# Swapping side chains on a minibinder for acyl-CoA thioesterase

Target, acyl-CoA thioesterase: MHLHQVRVYYEDTDAGGIVYYANYLKFMERARTEWLRELGFEQDTLMEQSIAFVVKHVEMHNYAPARFNQLLSIETRVVELKGASMTFQQIIKNEQGVTLVSGDIKVACVDLAVMKPKRLPRTLLGEISRVI

Starting binder, 76 residues: SSPADQESRRAFRGFIELARKGEATKDDFIGVARQIRDFLRRARARGSMSPADRALVHEAMRALFGAAREYLRRNQ

Predicted structure:
Amino acid sequence: MHLHQVRVYYEDTDAGGIVYYANYLKFMERARTEWLRELGFEQDTLMEQSIAFVVKHVEMHNYAPARFNQLLSIETRVVELKGASMTFQQIIKNEQGVTLVSGDIKVACVDLAVMKPKRLPRTLLGEISRVI
Amino acid sequence: SSPADQESRRAFRGFIELARKGEATKDDFIGVARQIRDFLRRARARGSMSPADRALVHEAMRALFGAAREYLRRNQ
Repeated sequence: MHLHQVRVYYEDTDAGGIVYYANYLKFMERARTEWLRELGFEQDTLMEQSIAFVVKHVEMHNYAPARFNQLLSIETRVVELKGASMTFQQIIKNEQGVTLVSGDIKVACVDLAVMKPKRLPRTLLGEISRVI
Repeated sequence: SSPADQESRRAFRGFIELARKGEATKDDFIGVARQIRDFLRRARARGSMSPADRALVHEAMRALFGAAREYLRRNQ
């Protein structure tokens, strides 16, 4: 399980100080990016191998709003791992540990140099398998 | 800078424009992806990249990810 923290700024919220629904997806994407970085797979490294992760499916549930100036915790887990895809479970909590949003996000690994599915790198697959 | 790097910079700027217009094709995605890969490999071998080049290649990457994501969504 990976933990990423995001402070909610005015730019993330509507006029009432509540986070726009679409911005939860942005927070989750940042969390996945940082998770990959910590495993040694930042974007430049991935592009040297022509690898991109493309979101194929999102299922998201909103339980309670996040508000301006809250410090959110985005928990990220891989709940399904296949040769060319993986499914993340991501949970956004407030400082009190209350679940605000949950999401199941399936991503596919794609070789951008030919625009076809690509198997996950062996080293990345090994790192992910240790934490499942 | 090398002739290969000059070619890559032209490809990046050309692709950014095509993507902004919504005119990038699959062949354009493939071409710029290969140019980005090769450019980054040369920069790693050299051990450095100018701030201007870093900004340009990352702008091309953002354009590519956006266009490729949309293409793959439509063609599933």

The binder's second and third helices covered a site with two characters. The target's Met47, Val54 and the stretch from Val110 to Met115 offered greasy surface, while its Glu29, Asp44 and Glu48 offered negative charge.

All structures and effects on binding here came from a prediction model, not from laboratory measurement. Each mutant was made from the best design so far, the reference, and compared with it.

## I30V and L64Q

The binder's Ile30 lay against the target's Ala113, Val114 and Met115, and its Leu64 against target Leu112. The mutant scored below the reference and could not be placed reliably. Both swaps removed hydrophobic surface, so either could have been responsible.

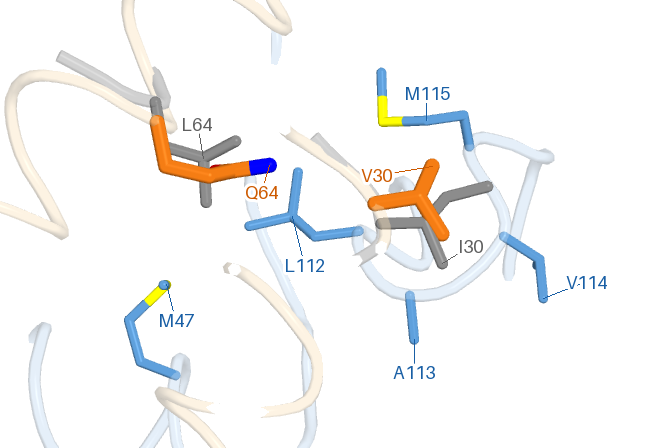
I30V and L64Q near target Leu112 to Met115, with old side chains gray, new ones orange and target residues blue. Each close-up shows one of several predicted models, with close polar atoms joined by dashes; some don't hold up in repeat predictions, and the text doesn't count them.

## A68V

Binder Ala68 touched the target's Met115. With valine there, predicted affinity was essentially unchanged. The larger side chain also reached target Leu112, but the swap was not kept.

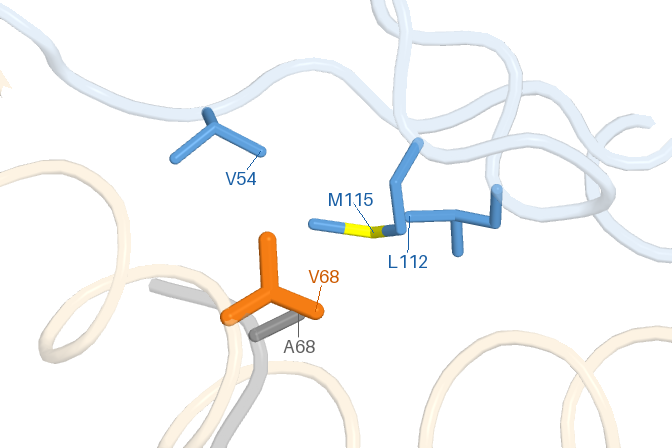
A68V beside target Val54, Leu112 and Met115.

## L40H

Leu40 of the binder rested on the target's Asp44 and Glu48. Histidine came out behind in the prediction, with no dependable binding position. Despite the acidic neighbors, this spot may suit a nonpolar side chain better than a polar ring.

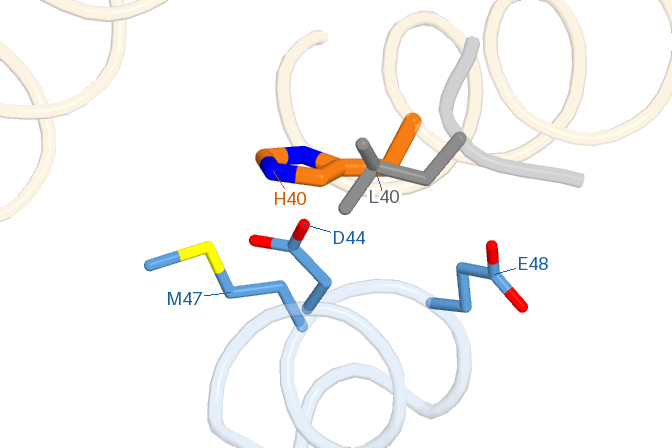
L40H with target Asp44, Met47 and Glu48.

## M61Q and L72F

The binder's Met61 contacted target Gln43 and Met47, and its Leu72 met target Val54. The pair scored level with the reference and was set aside. Gln61 held only Met47, whereas Phe72 added target Val110 and Met115, so opposing effects may have cancelled.

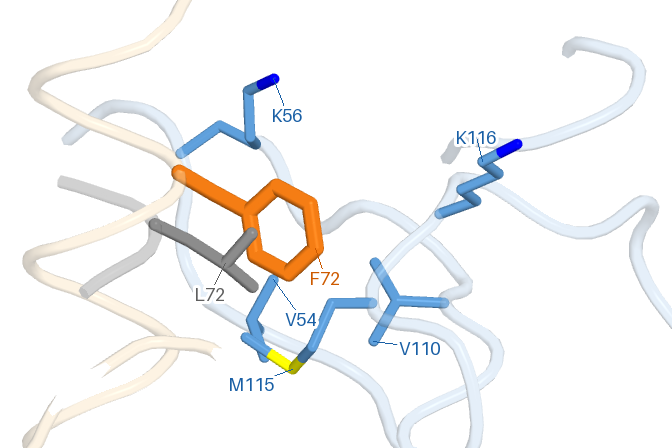
L72F among target Val54, Val110 and Met115.

## L72F

Here binder Leu72, the neighbor of target Val54, was swapped alone. The mutant was predicted to bind better and became the reference. The ring spanned the target's Val54, Val110 and Met115, probably covering hydrophobic surface beyond leucine's reach. By implication, M61Q had offset this benefit.

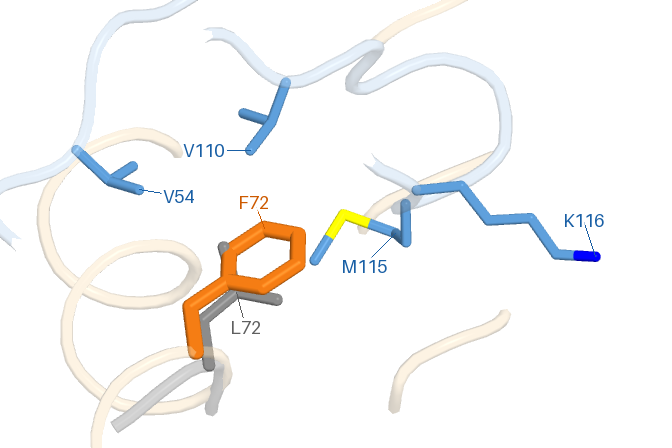
L72F facing target Val54, Val110, Met115 and Lys116.

## M61S and L64N

Binder Met61 sat against the target's Gln43 and Met47, and Leu64 against its Leu112. The result was a predicted loss. Ser61 gave up Gln43, Asn64 only grazed Leu112, and binder Phe65 left Met47. Short polar side chains probably covered this greasy surface poorly.

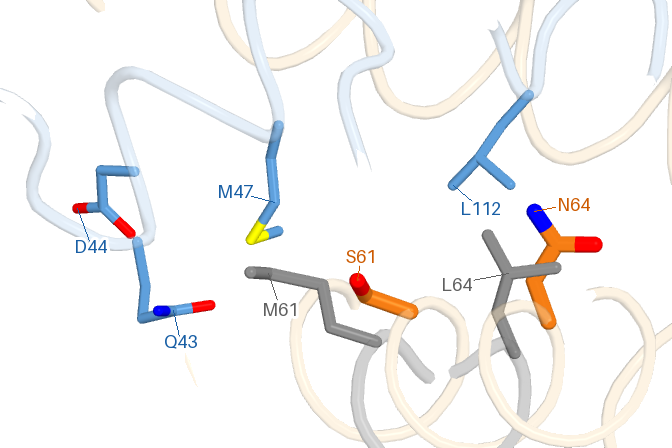
M61S and L64N near target Gln43, Met47 and Leu112.

## R69L

In the current reference, binder Arg69 formed a salt bridge with target Glu29. Predicted affinity was lower with leucine. It found no stable partner, so the charge pair was apparently lost with nothing in return.

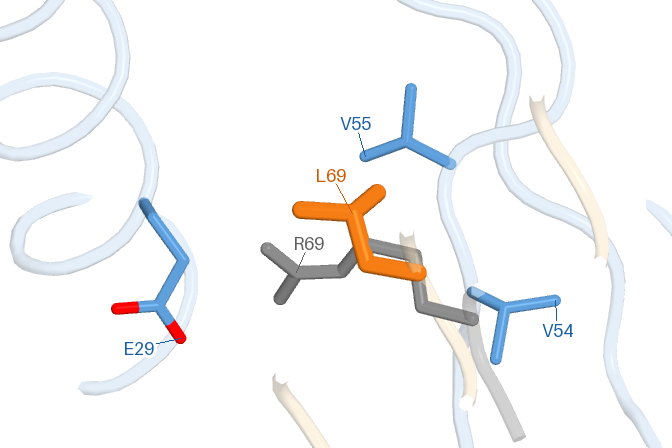
R69L with target Glu29, Val54 and Val55.

## K26W and R44Y

The binder's Lys26 leaned on target Met115, and its Arg44 paired with target Glu48. This mutant scored far below the reference, and its placement was uncertain. Losing the salt bridge or accommodating bulky rings could each have contributed.

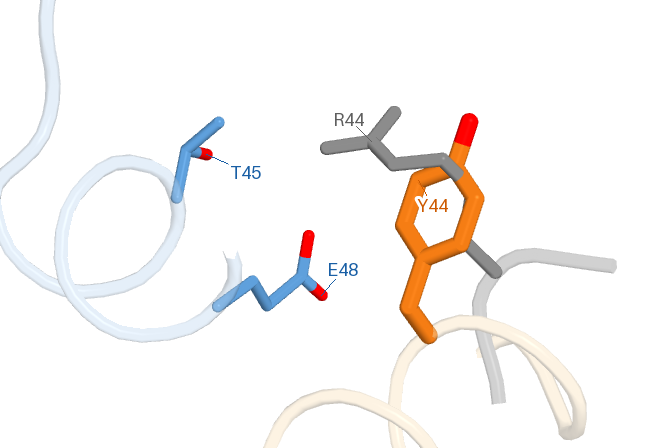
R44Y next to target Thr45 and Glu48.

## I30V and A68G

Binder Ile30 lined the target's Ala113 to Met115, while Ala68 just brushed its Leu112 and Met115. The predicted loss was large, and no trustworthy complex emerged. Both side chains shrank, and glycine tends to destabilize helices, but the effects could not be separated.

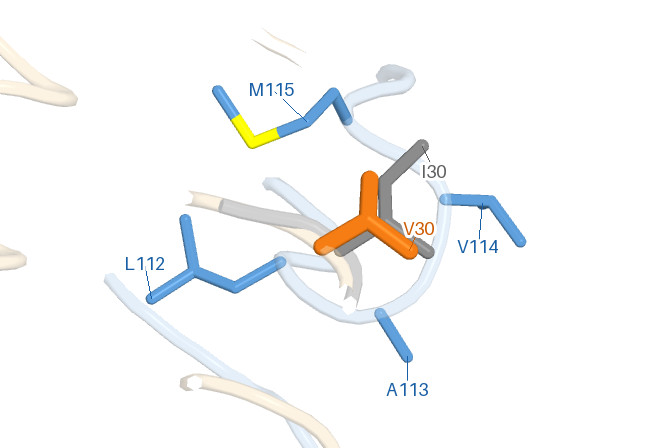
I30V against target Leu112, Ala113, Val114 and Met115.

## A33V and F65V

Ala33 of the binder touched target Leu112, and Phe65 contacted target Met47, Ala52 and Leu112. The pair came out far behind in the prediction. Val33 added target Ala113, but Val65 only skimmed Ala52, and binder Ile30 lost its hold on the target. Extra bulk in one place and a gap in another may have shifted the helices.

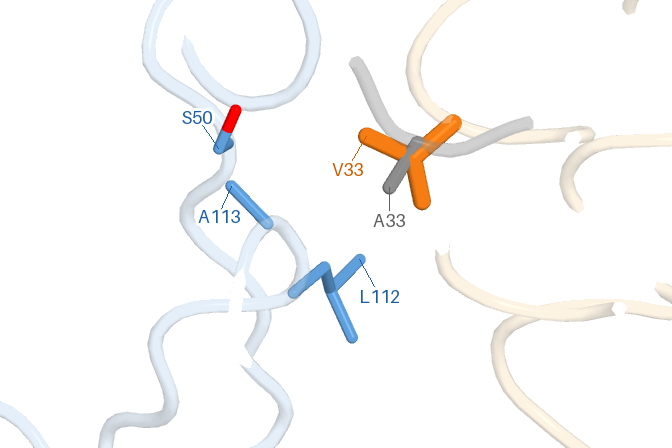
A33V near target Ser50, Leu112 and Ala113.

## A68V and R69K

The binder's Ala68 made marginal contact with target Leu112 and Met115, and its Arg69 paired with target Glu29. This mutant scored above the reference and replaced it. Val68 settled against both hydrophobic residues and Lys69 kept the salt bridge, although binder Phe65 lost target Ala52 and Leu112. A68V had been neutral before Phe72 arrived, so the gain could reflect the lysine, the new surroundings or the combination.

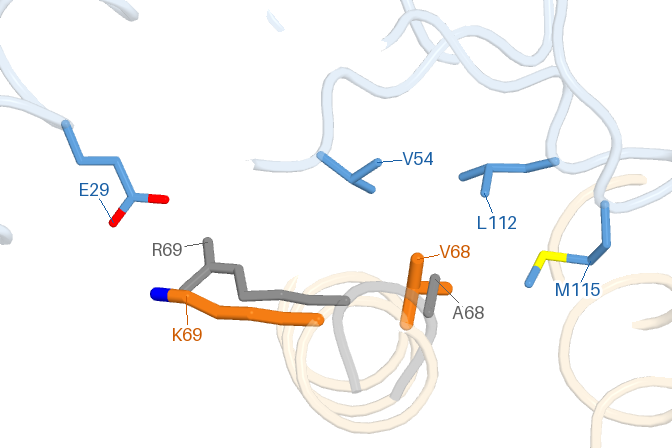
A68V and R69K with target Glu29, Val54, Leu112 and Met115.

## P51R and F72L

Binder Pro51 had no lasting contact with the target, whereas Phe72 spanned target Val54, Val110 and Met115. Predicted affinity was much lower. Arg51 found no steady partner either, and Leu72 retained only Val54. That fitted the earlier benefit of the ring, though replacing the proline may also have mattered.

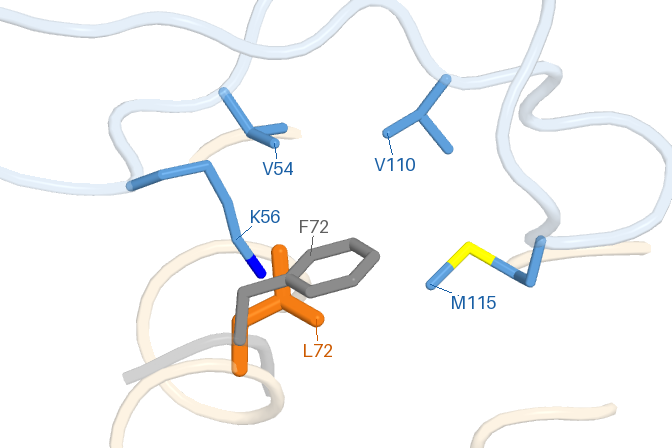
F72L beside target Val54, Val110 and Met115.

## L40V and R44L

The binder's Leu40 lay over target Asp44 and Glu48, and its Arg44 formed a salt bridge with Glu48. The mutant was predicted to bind far worse. Val40 hardly reached the target, and Leu44 touched Glu48 without complementing its charge. Shorter reach and the missing charge pair were both plausible causes.

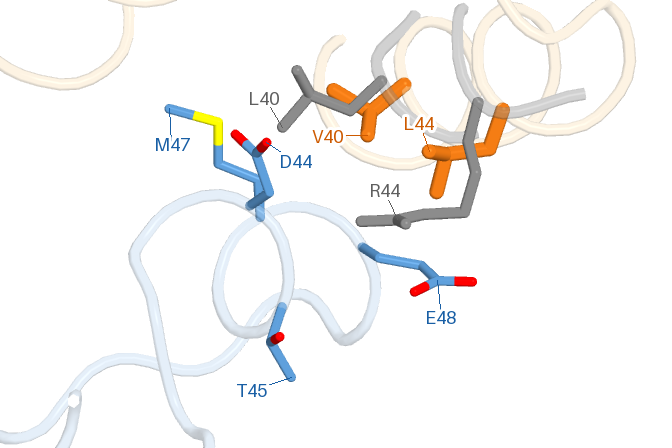
L40V and R44L near target Asp44, Met47 and Glu48.

## I30L

Binder Ile30 nestled against the target's Ala113, Val114 and Met115. Switching to its isomer brought a large predicted loss. Leucine touched the same residues, so its own contacts did not explain the drop. Binder Arg34 and Leu64 loosened from target Ala113 and Leu112, respectively, hinting that the branching pattern mattered for the fit.

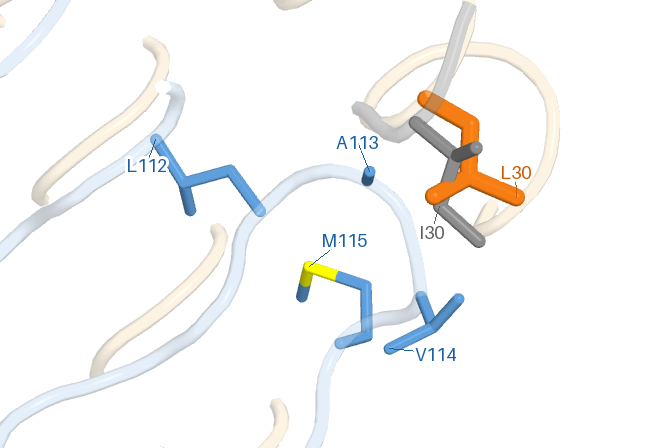
I30L along target Leu112 to Met115.

## F29M and F65L

The binder's Phe29 touched target Met115, and its Phe65 touched target Met47. The mutant came out ahead in the prediction and became the reference. Both replacements kept those partners. Binder Leu40 gained Met47 and binder Arg54 regained a salt bridge with target Asp44, while binder Leu64 left target Leu112. Slimmer side chains may have let the helices seat better, though neither swap was tested alone.

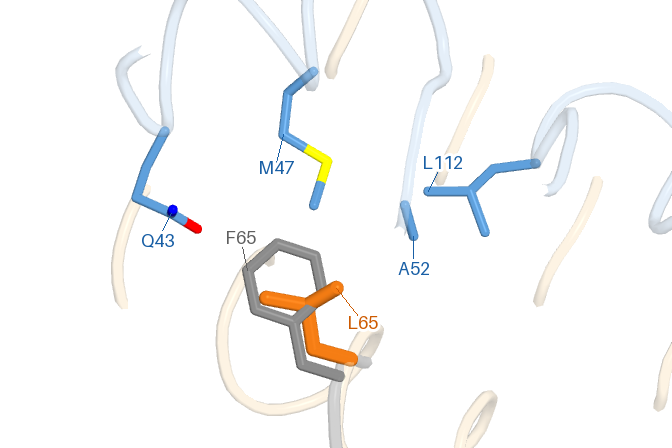
F65L among target Gln43, Met47, Ala52 and Leu112.

## K69M

Binder Lys69 was paired with the target's Glu29. Methionine scored below the reference. It touched target Val55 instead, and binder Arg34 lost its hydrogen bond to the backbone of target Ala113. As with leucine, a neutral side chain seemed a poor substitute for the positive charge.

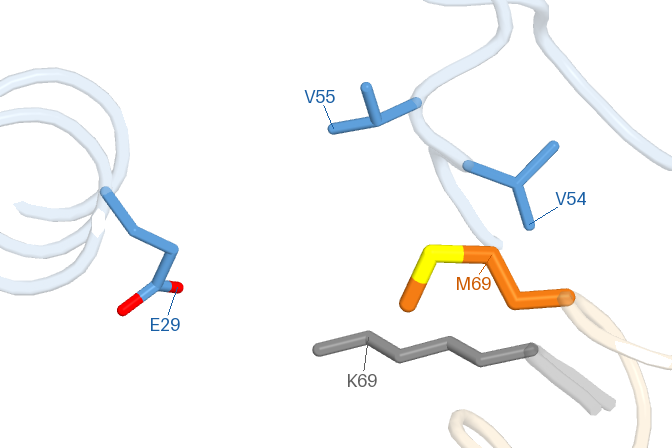
K69M with target Glu29, Val54 and Val55.

## Y71W

Tyr71 of the binder rested on target Met115. Tryptophan made no appreciable difference to the prediction and was not kept. The bigger ring touched the same residue and found nothing new.

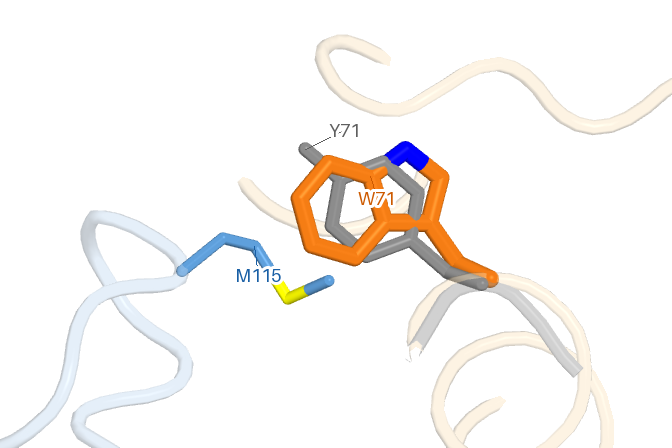
Y71W beside target Met115.

## L65P

Binder Leu65 contacted the target's Met47 from within the third helix. Predicted affinity was far lower with proline. It made no steady contact, and the binder's Arg34 and Leu40 let go of target Ala113 and Met47, respectively. Proline cannot donate a helical backbone hydrogen bond, so it probably distorted the helix.

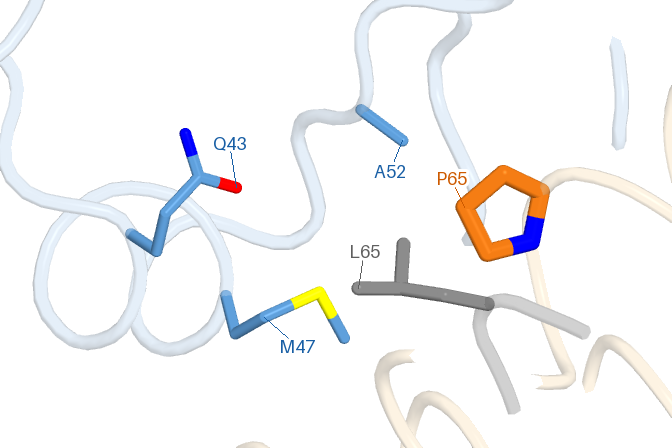
L65P near target Gln43, Met47 and Ala52.

## The final design

The best design carried F29M, F65L, A68V, R69K and L72F. It was predicted to bind far better than the start, with a confidently modelled interface.

Final binder: SSPADQESRRAFRGFIELARKGEATKDDMIGVARQIRDFLRRARARGSMSPADRALVHEAMRALLGAVKEYFRRNQ

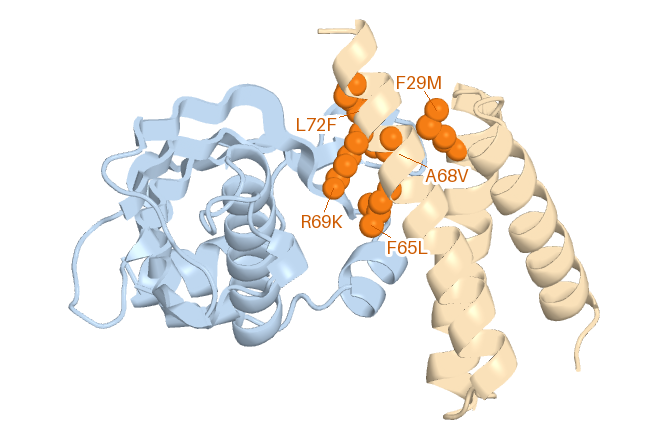
The final complex, with the target pale blue, the binder pale orange and the changed side chains as orange spheres.

## What this target wants

The predictions favored well-fitted hydrophobic cover around the target's Leu112 to Met115. The clearest cases were phenylalanine at binder position 72, reaching across to target Val54 and Val110, and isoleucine at 30. Met29 and Val68 succeeded as parts of pairs, and position 71 accepted tyrosine or tryptophan. Around target Met47, the favored binder residues were Leu40, Met61 and Leu65.

They also favored positive charge opposite the target's acids: lysine or arginine at binder position 69 for Glu29 and, on less direct evidence, binder Arg44 for Glu48 and Arg54 for Asp44. The binder's Arg34 and Arg41 added hydrogen bonds to the target backbone, though neither was varied.

The predictions argued against neutralizing positions 44 or 69, placing small or polar residues at 40, 61 or 64, exchanging Ile30 even for a close relative, and putting proline at 65.